# Designing a minibinder against RcsA

Our target was the transcriptional regulatory protein RcsA from Salmonella typhi.

Target sequence: MSTIIMDLCSYTRLGLSGYLVSRGVKKREINDIETVDELAIACGAHQPSVVFINEDCFIHTPSDSQQIKQIINQHPDTLFIVFMAIANVHFDEYLLVRKNLLISSKSIKPDSLDTLLGDILKKESGISGTINLPTLSLSRTESSMLRMWMEGQGTIQISDRMNIKAKTVSSHKGNIKRKIKTHNKQVIYHVVRLTDNVTNGIFANMR

Starting binder: SEEEEDKIIKAKVEEAVAAAGDVEDQLKTKDDFGLNDKQAKKFLKFLKKEAKTNKTLQKAIKKAGKRFGGFFVDLVLN

Every structure and every effect on binding described here was computed, not measured.

## Helices 2, 4 and 5 of the binder

We began with Glu24Lys and Arg67Lys together. Glu24 had no consistent partner, and Arg67 only grazed the target's Lys106. The pair was predicted to be tolerated, ranking about level with the start, which remained our incumbent. The complex could not be modelled reliably, so I can offer no structural explanation.

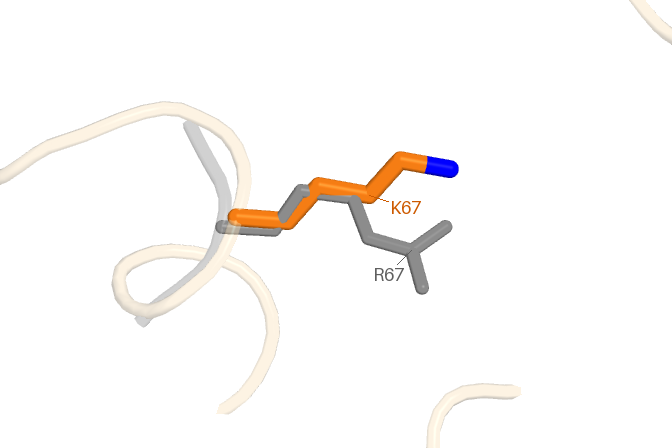
Arg67Lys, with the old side chain gray and the new one orange; target residues, blue in these close-ups, are too distant to appear here. Dashes in these pictures mark polar contacts in a single prediction; the text follows the consensus of the predictions, so the two can differ.

Next came Gly70Arg, at a glycine whose backbone hydrogen-bonded to that of the target's Lys106. Predicted affinity increased, and this design became the incumbent. Arginine kept that bond, added hydrogen bonds to the target's backbone at Ser107 and Ile108, and lay against its Ser107 and Pro110, though the binder's Asp74 lost contact with that proline. The long side chain probably helped by reaching backbone groups that glycine could not.

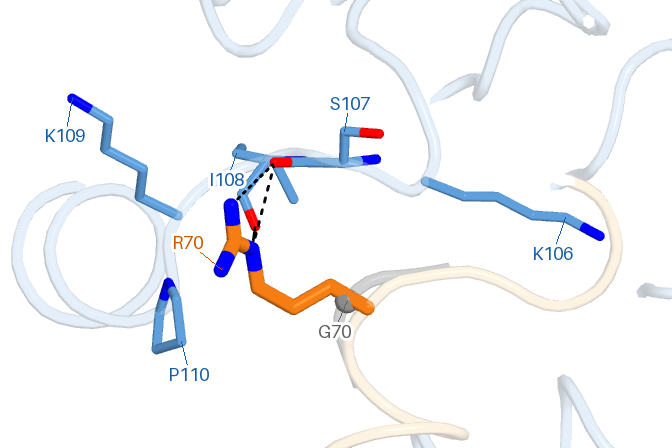
Gly70Arg beside the target's Lys106 through Pro110.

Glu24Asp shortened a helix 2 side chain that made no lasting contact with RcsA. This design ranked lower and was dropped. Aspartate found no partner either, while the binder's Asp37 lost its hydrogen bond to the target's Ser10. Aspartate generally suits helices less well than glutamate, so the effect may have been indirect.

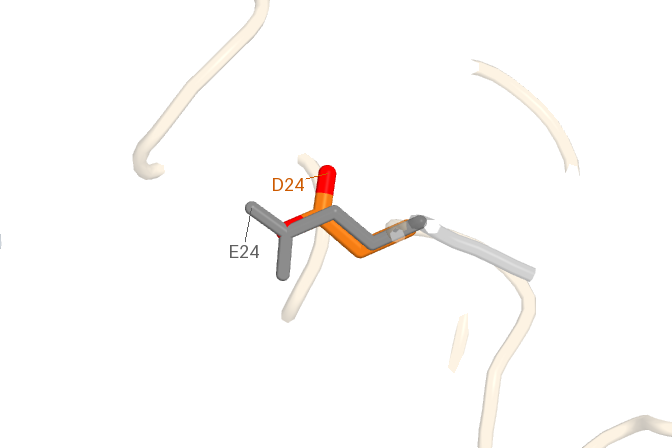
Glu24Asp, with no target residue near enough to show.

Then we had Lys30Tyr with Arg70Gly. Lys30 had no regular partner, whereas Arg70 lay along the target's stretch from Lys106 to Pro110. Predicted binding was weaker, and the incumbent stayed. Tyrosine just brushed the target's Tyr11, and glycine retained only the backbone bond to its Lys106. New contacts from the binder's Asp31 and Leu35 did not compensate. Given what Gly70Arg had done alone, losing the arginine was the likely cause.

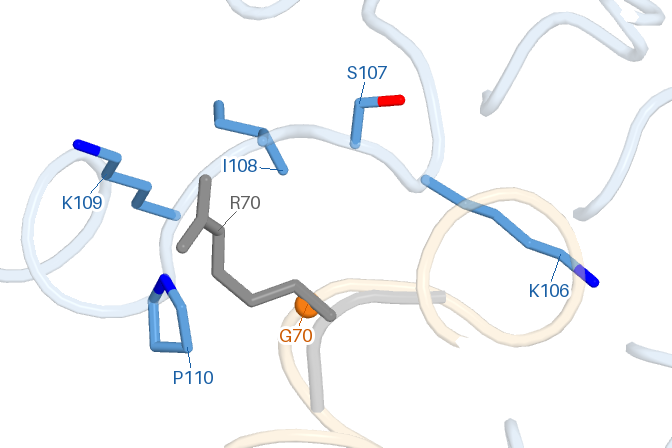
Arg70Gly beside the target's Lys106 through Pro110.

Ala11Lys and Phe71Trp followed. The binder's Ala11 lay outside the interface, but its Phe71 nestled among the target's Gly15, Leu16, Tyr19, Ile108, Pro110 and Leu113. The combination was predicted to be severely damaging and was discarded. No dependable bound arrangement emerged. I suspect tryptophan was too bulky for that pocket, although neither mutation was tested alone.

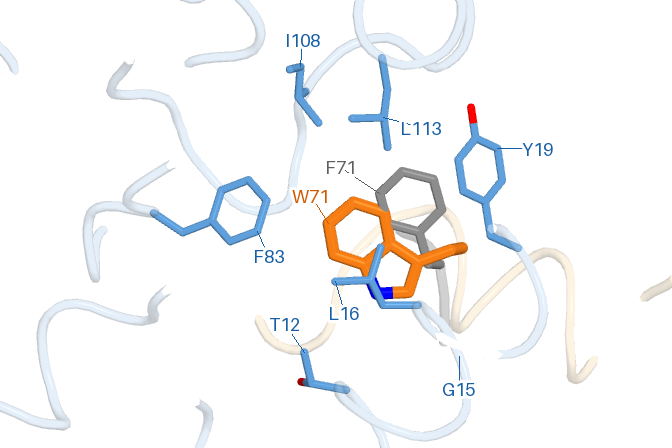
Phe71Trp among target residues including Gly15, Leu16, Tyr19, Ile108 and Leu113.

## The hydrophobic face around the target's Tyr11 and Gly15

Phe68His changed a helix 4 residue that rested on the target's Cys9 and Tyr11 and hydrogen-bonded through its backbone to the target's Thr12. Predicted affinity hardly moved, so phenylalanine stayed. Histidine made the same contacts, and the binder's Asp31 gained a backbone hydrogen bond to that tyrosine. Apparently a smaller, more polar ring could do the job.

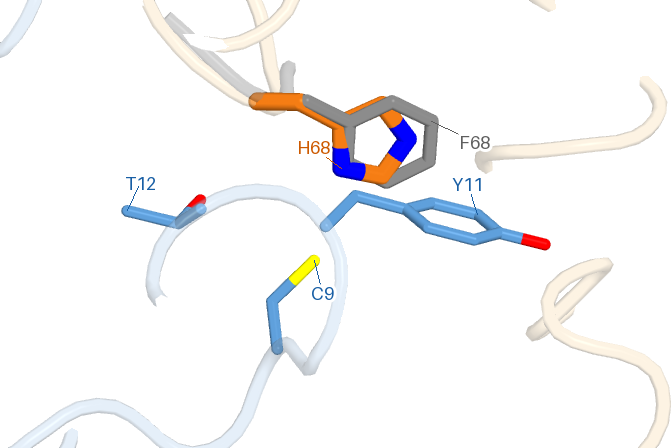
Phe68His with the target's Cys9, Tyr11 and Thr12.

What about Phe43Met, in helix 3, where another ring leaned on the target's Tyr11? It was predicted to be tolerated, without displacing the incumbent. Methionine scarcely reached the tyrosine, and the binder's Leu44 and Leu75 lost packing contacts. Meanwhile, its Lys30 met the target's Leu8, and its Asp32 bonded to the target's backbone at Ser10 and Tyr11. Those gains and losses may have cancelled.

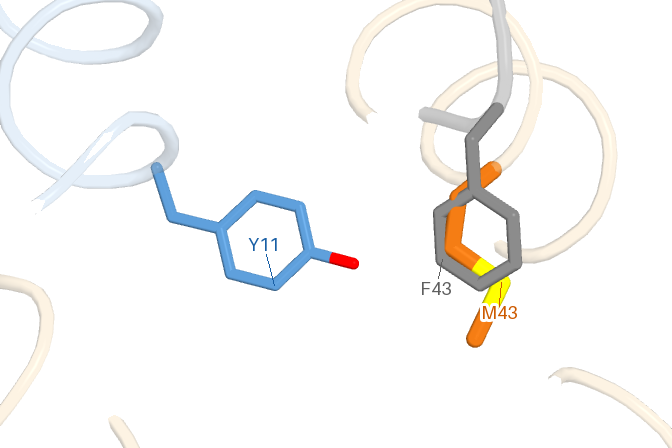
Phe43Met beside the target's Tyr11.

Phe71Glu put an acid in place of the ring seated between the target's Gly15, Leu16, Tyr19 and their pocket neighbours. Predicted affinity decreased sharply, and we kept Phe71. The binder could no longer be placed with confidence. Presumably, the mutation sacrificed hydrophobic packing and offered a greasy pocket a charge that would be costly to pull out of water.

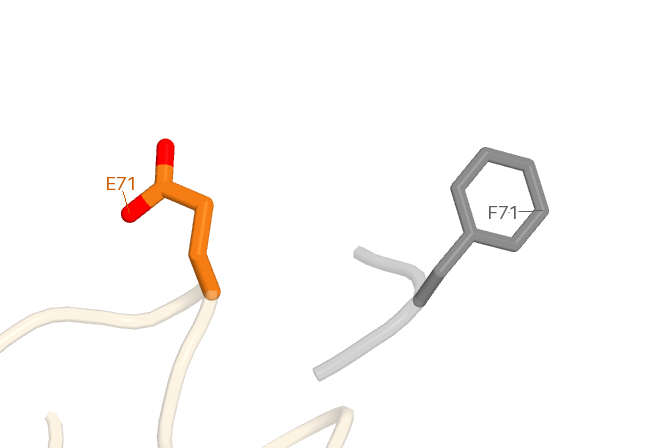
Phe71Glu, with the old binder superimposed on the new pose and no target residue close enough to show.

## The turn between binder helices 4 and 5

The next design combined Arg67Tyr and Arg70Asn. Arg67 lightly touched the target's Thr12 and Lys106, while Arg70 bonded to its backbone from Lys106 to Ile108. The design ranked lower and was set aside. Tyrosine gained contacts with the target's Ala87, Asn88 and Lys106, but asparagine no longer reached its Ile108 or Pro110. The binder's Asp37 also lost its hydrogen bond and salt bridge. Shorter reach at position 70 was a plausible cause, though I cannot separate the two mutations.

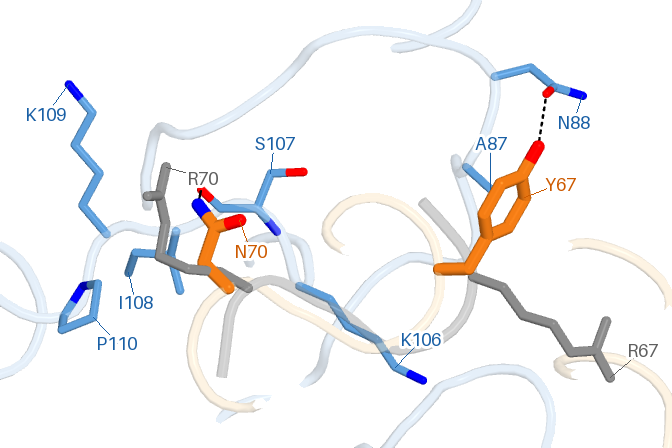
Arg70Asn and Arg67Tyr with the target's Ala87, Asn88 and Lys106 through Pro110.

Gly69Glu added a side chain in the loop itself, where glycine had only skimmed the target's Lys106. Predicted binding was far weaker, so glycine remained. There was no trustworthy model of the new contacts. Glycine can adopt backbone angles that other residues resist, and this turn may have needed that freedom, or simply lacked room.

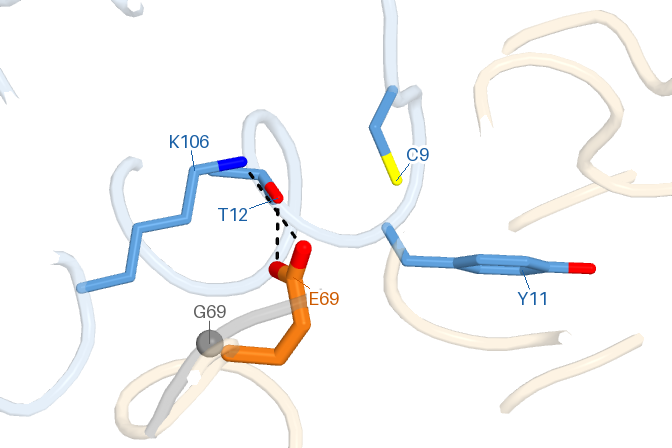
Gly69Glu with the target's Cys9, Tyr11, Thr12 and Lys106.

## Along the target's helix from Ser10 to Leu14

Now consider Asp37Gln, in helix 3. The aspartate had a hydrogen bond to the target's Ser10 and a salt bridge to its Arg13. This mutation was expected to reduce affinity slightly and was not kept. Glutamine traded those interactions for contact with the target's Leu14 and a hydrogen bond to the target's Asp32. Elsewhere, the binder's Arg70 gained a salt bridge to the target's Asp92. These replacements may have softened the loss.

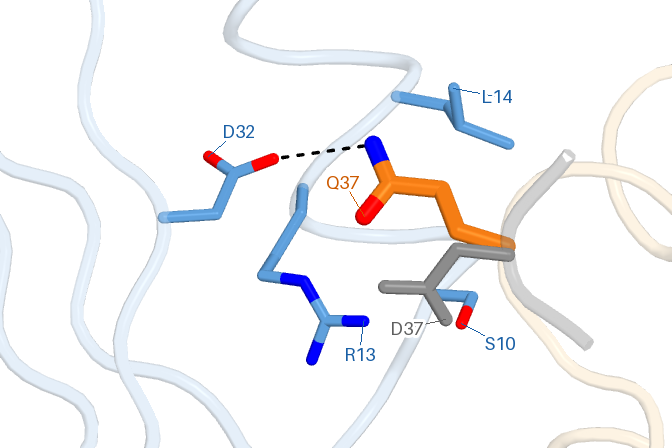
Asp37Gln with the target's Ser10, Arg13, Leu14 and Asp32.

Phe68Tyr returned us to the ring lying on the target's Cys9 and Tyr11. It ranked about level with the incumbent, which we retained. Tyrosine preserved the local contacts; the binder's Thr29 and Lys30 gained others, while its Asp37 lost the bond to the target's Ser10. Taken with histidine, this suggested that position 68 accepted a variety of flat rings.

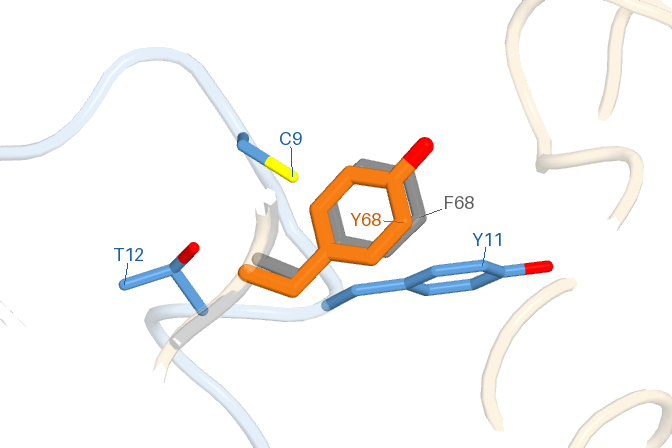
Phe68Tyr with the target's Cys9, Tyr11 and Thr12.

Glu14Lys and Lys41Glu reversed two binder charges at once. Glu14 had no stable contact with RcsA, and Lys41 sat near the target's Lys27. The pair was predicted to be advantageous, and both entered the incumbent. The new Lys14 remained unengaged, but Glu41 formed a salt bridge with that target lysine and rested against the target's Leu14. Turning repulsion into attraction was the natural explanation, although no design isolated it.

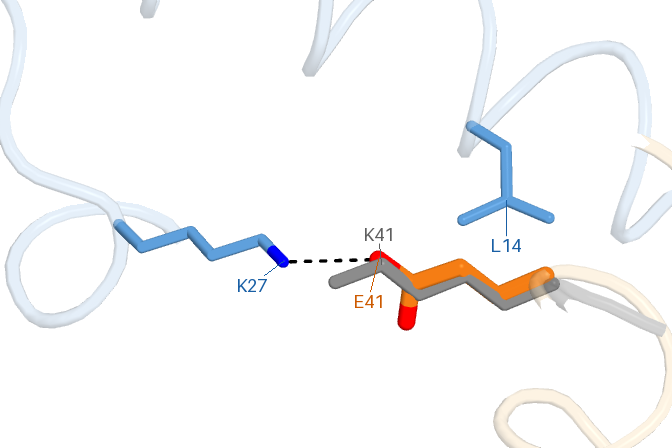
Lys41Glu with the target's Leu14 and Lys27.

Lys30Met altered a helix 2 residue whose backbone, by this point, hydrogen-bonded to the target's Tyr11. Predicted binding was stronger, and methionine was carried forward. It kept the bond and also packed against the tyrosine. A flexible, uncharged side chain probably made a better cover for that aromatic surface.

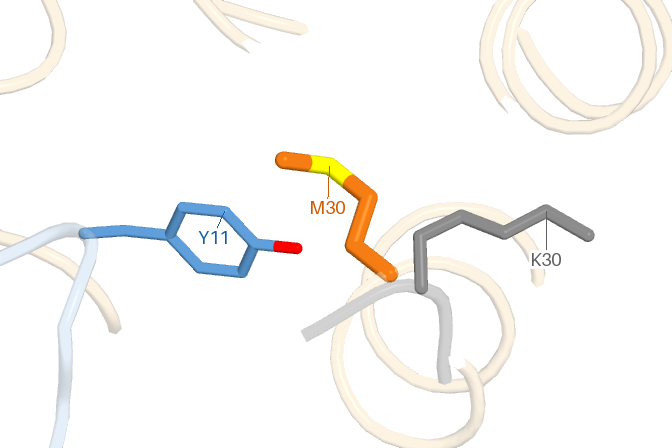
Lys30Met beside the target's Tyr11.

## The edge near the target's Lys106 and Asn88

We then came to Lys12Leu with Arg67Asp. The binder's Lys12 had no persistent contact, and Arg67 grazed the target's Thr12 and Lys106. This design ranked far lower and was discarded. Leucine stayed unengaged, and Asp67 made a backbone hydrogen bond to that target lysine. However, the binder's Arg70 lost its bonds to the target's Ser107 and Ile108, and the binder's Phe43 came off the target's Tyr11. The new acid may have disturbed the nearby arginine, though the leucine could also have contributed.

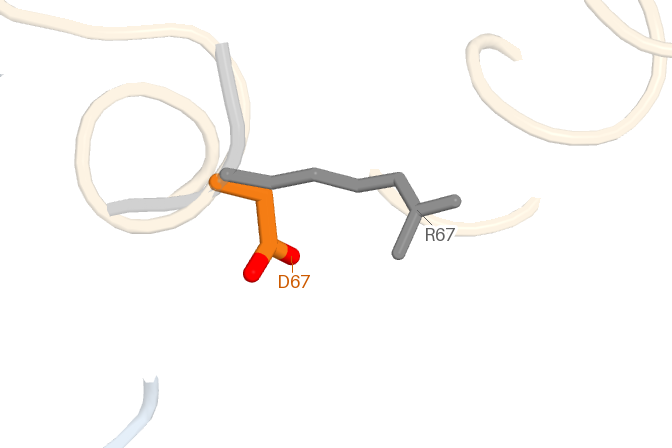
Arg67Asp, with no target residue within drawing range.

Lys66Arg changed a helix 4 residue with no settled partner on RcsA. Predicted affinity was essentially unchanged, and lysine stayed. Arginine hydrogen-bonded to the target's Asn88, and the binder's Asp31 picked up the target's Cys9 and Ser10. Perhaps these peripheral contacts were worth little more than the interactions with water they replaced.

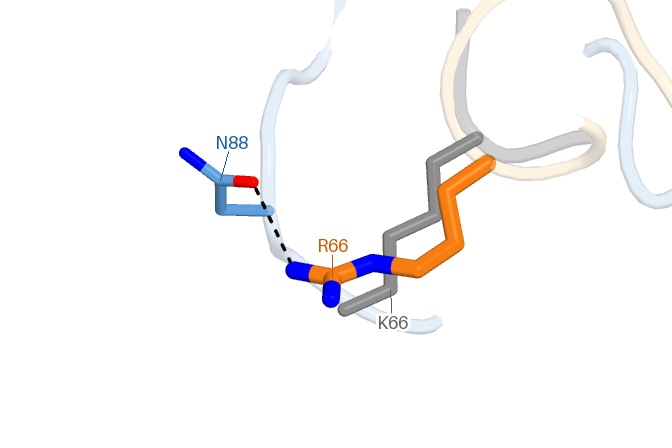
Lys66Arg beside the target's Asn88.

Asp31Lys was paired with Arg67Asp. Asp31 had been in faint contact with the target's Tyr11, and Arg67 with its Thr12 and Lys106. The combination was expected to reduce affinity greatly, and the incumbent stood. Lys31 met the target's Cys9, and the Asp67 backbone bonded to its Lys106, but the binder's Asp37 let go of the target's Ser10. Once again, Arg70 lost its bonds to the target's Ser107 and Ile108. That repetition cast suspicion on Arg67Asp, although it was never tried alone.

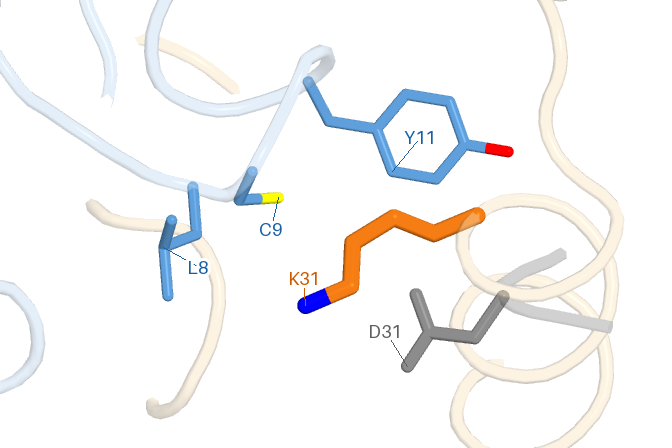
Asp31Lys with the target's Leu8, Cys9 and Tyr11.

## The whole interface

The best design carried Glu14Lys, Lys30Met, Lys41Glu and Gly70Arg. It ranked far higher than the start, and its interface was predicted with moderate confidence.

Final binder: SEEEEDKIIKAKVKEAVAAAGDVEDQLKTMDDFGLNDKQAEKFLKFLKKEAKTNKTLQKAIKKAGKRFGRFFVDLVLN

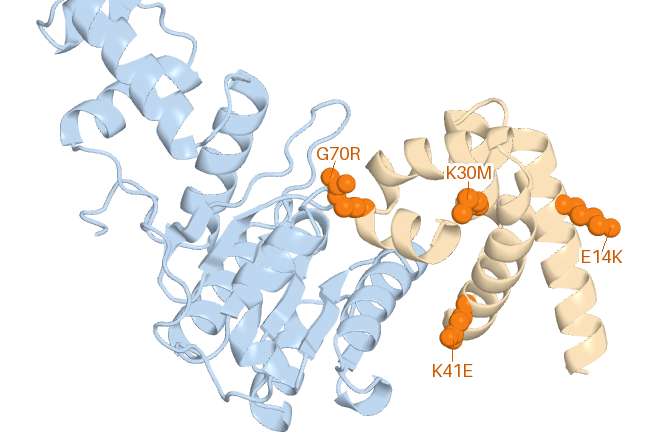
The final complex, with the target pale blue, the binder pale orange and side chains that differ from the start as orange spheres.

So what did RcsA want from a binder? The predictions favored a hydrophobic core, with the binder's Phe71 in the pocket by the target's Leu16 and Tyr19. The binder's Met30, Ala40, Phe43, Leu44, Phe68 and Phe72 surrounded the target's Tyr11, while its Leu75 covered the target's Leu14 and Gly15. There was some latitude: binder position 68 accepted histidine or tyrosine, and position 43 methionine.

Around that core, the predictions favored arginine at binder position 70, long enough to bond with the target's backbone at Ser107 and Ile108. They also favored acids at positions 37 and 41, facing the target's Arg13 and Lys27, though the first preference was slight and the second came from a paired change.

They argued against putting an acid at binder position 71, replacing Gly69 with glutamate, or shortening Arg70 or Glu24. With less certainty, because these only appeared alongside other mutations, they also argued against tryptophan at position 71 and aspartate at position 67.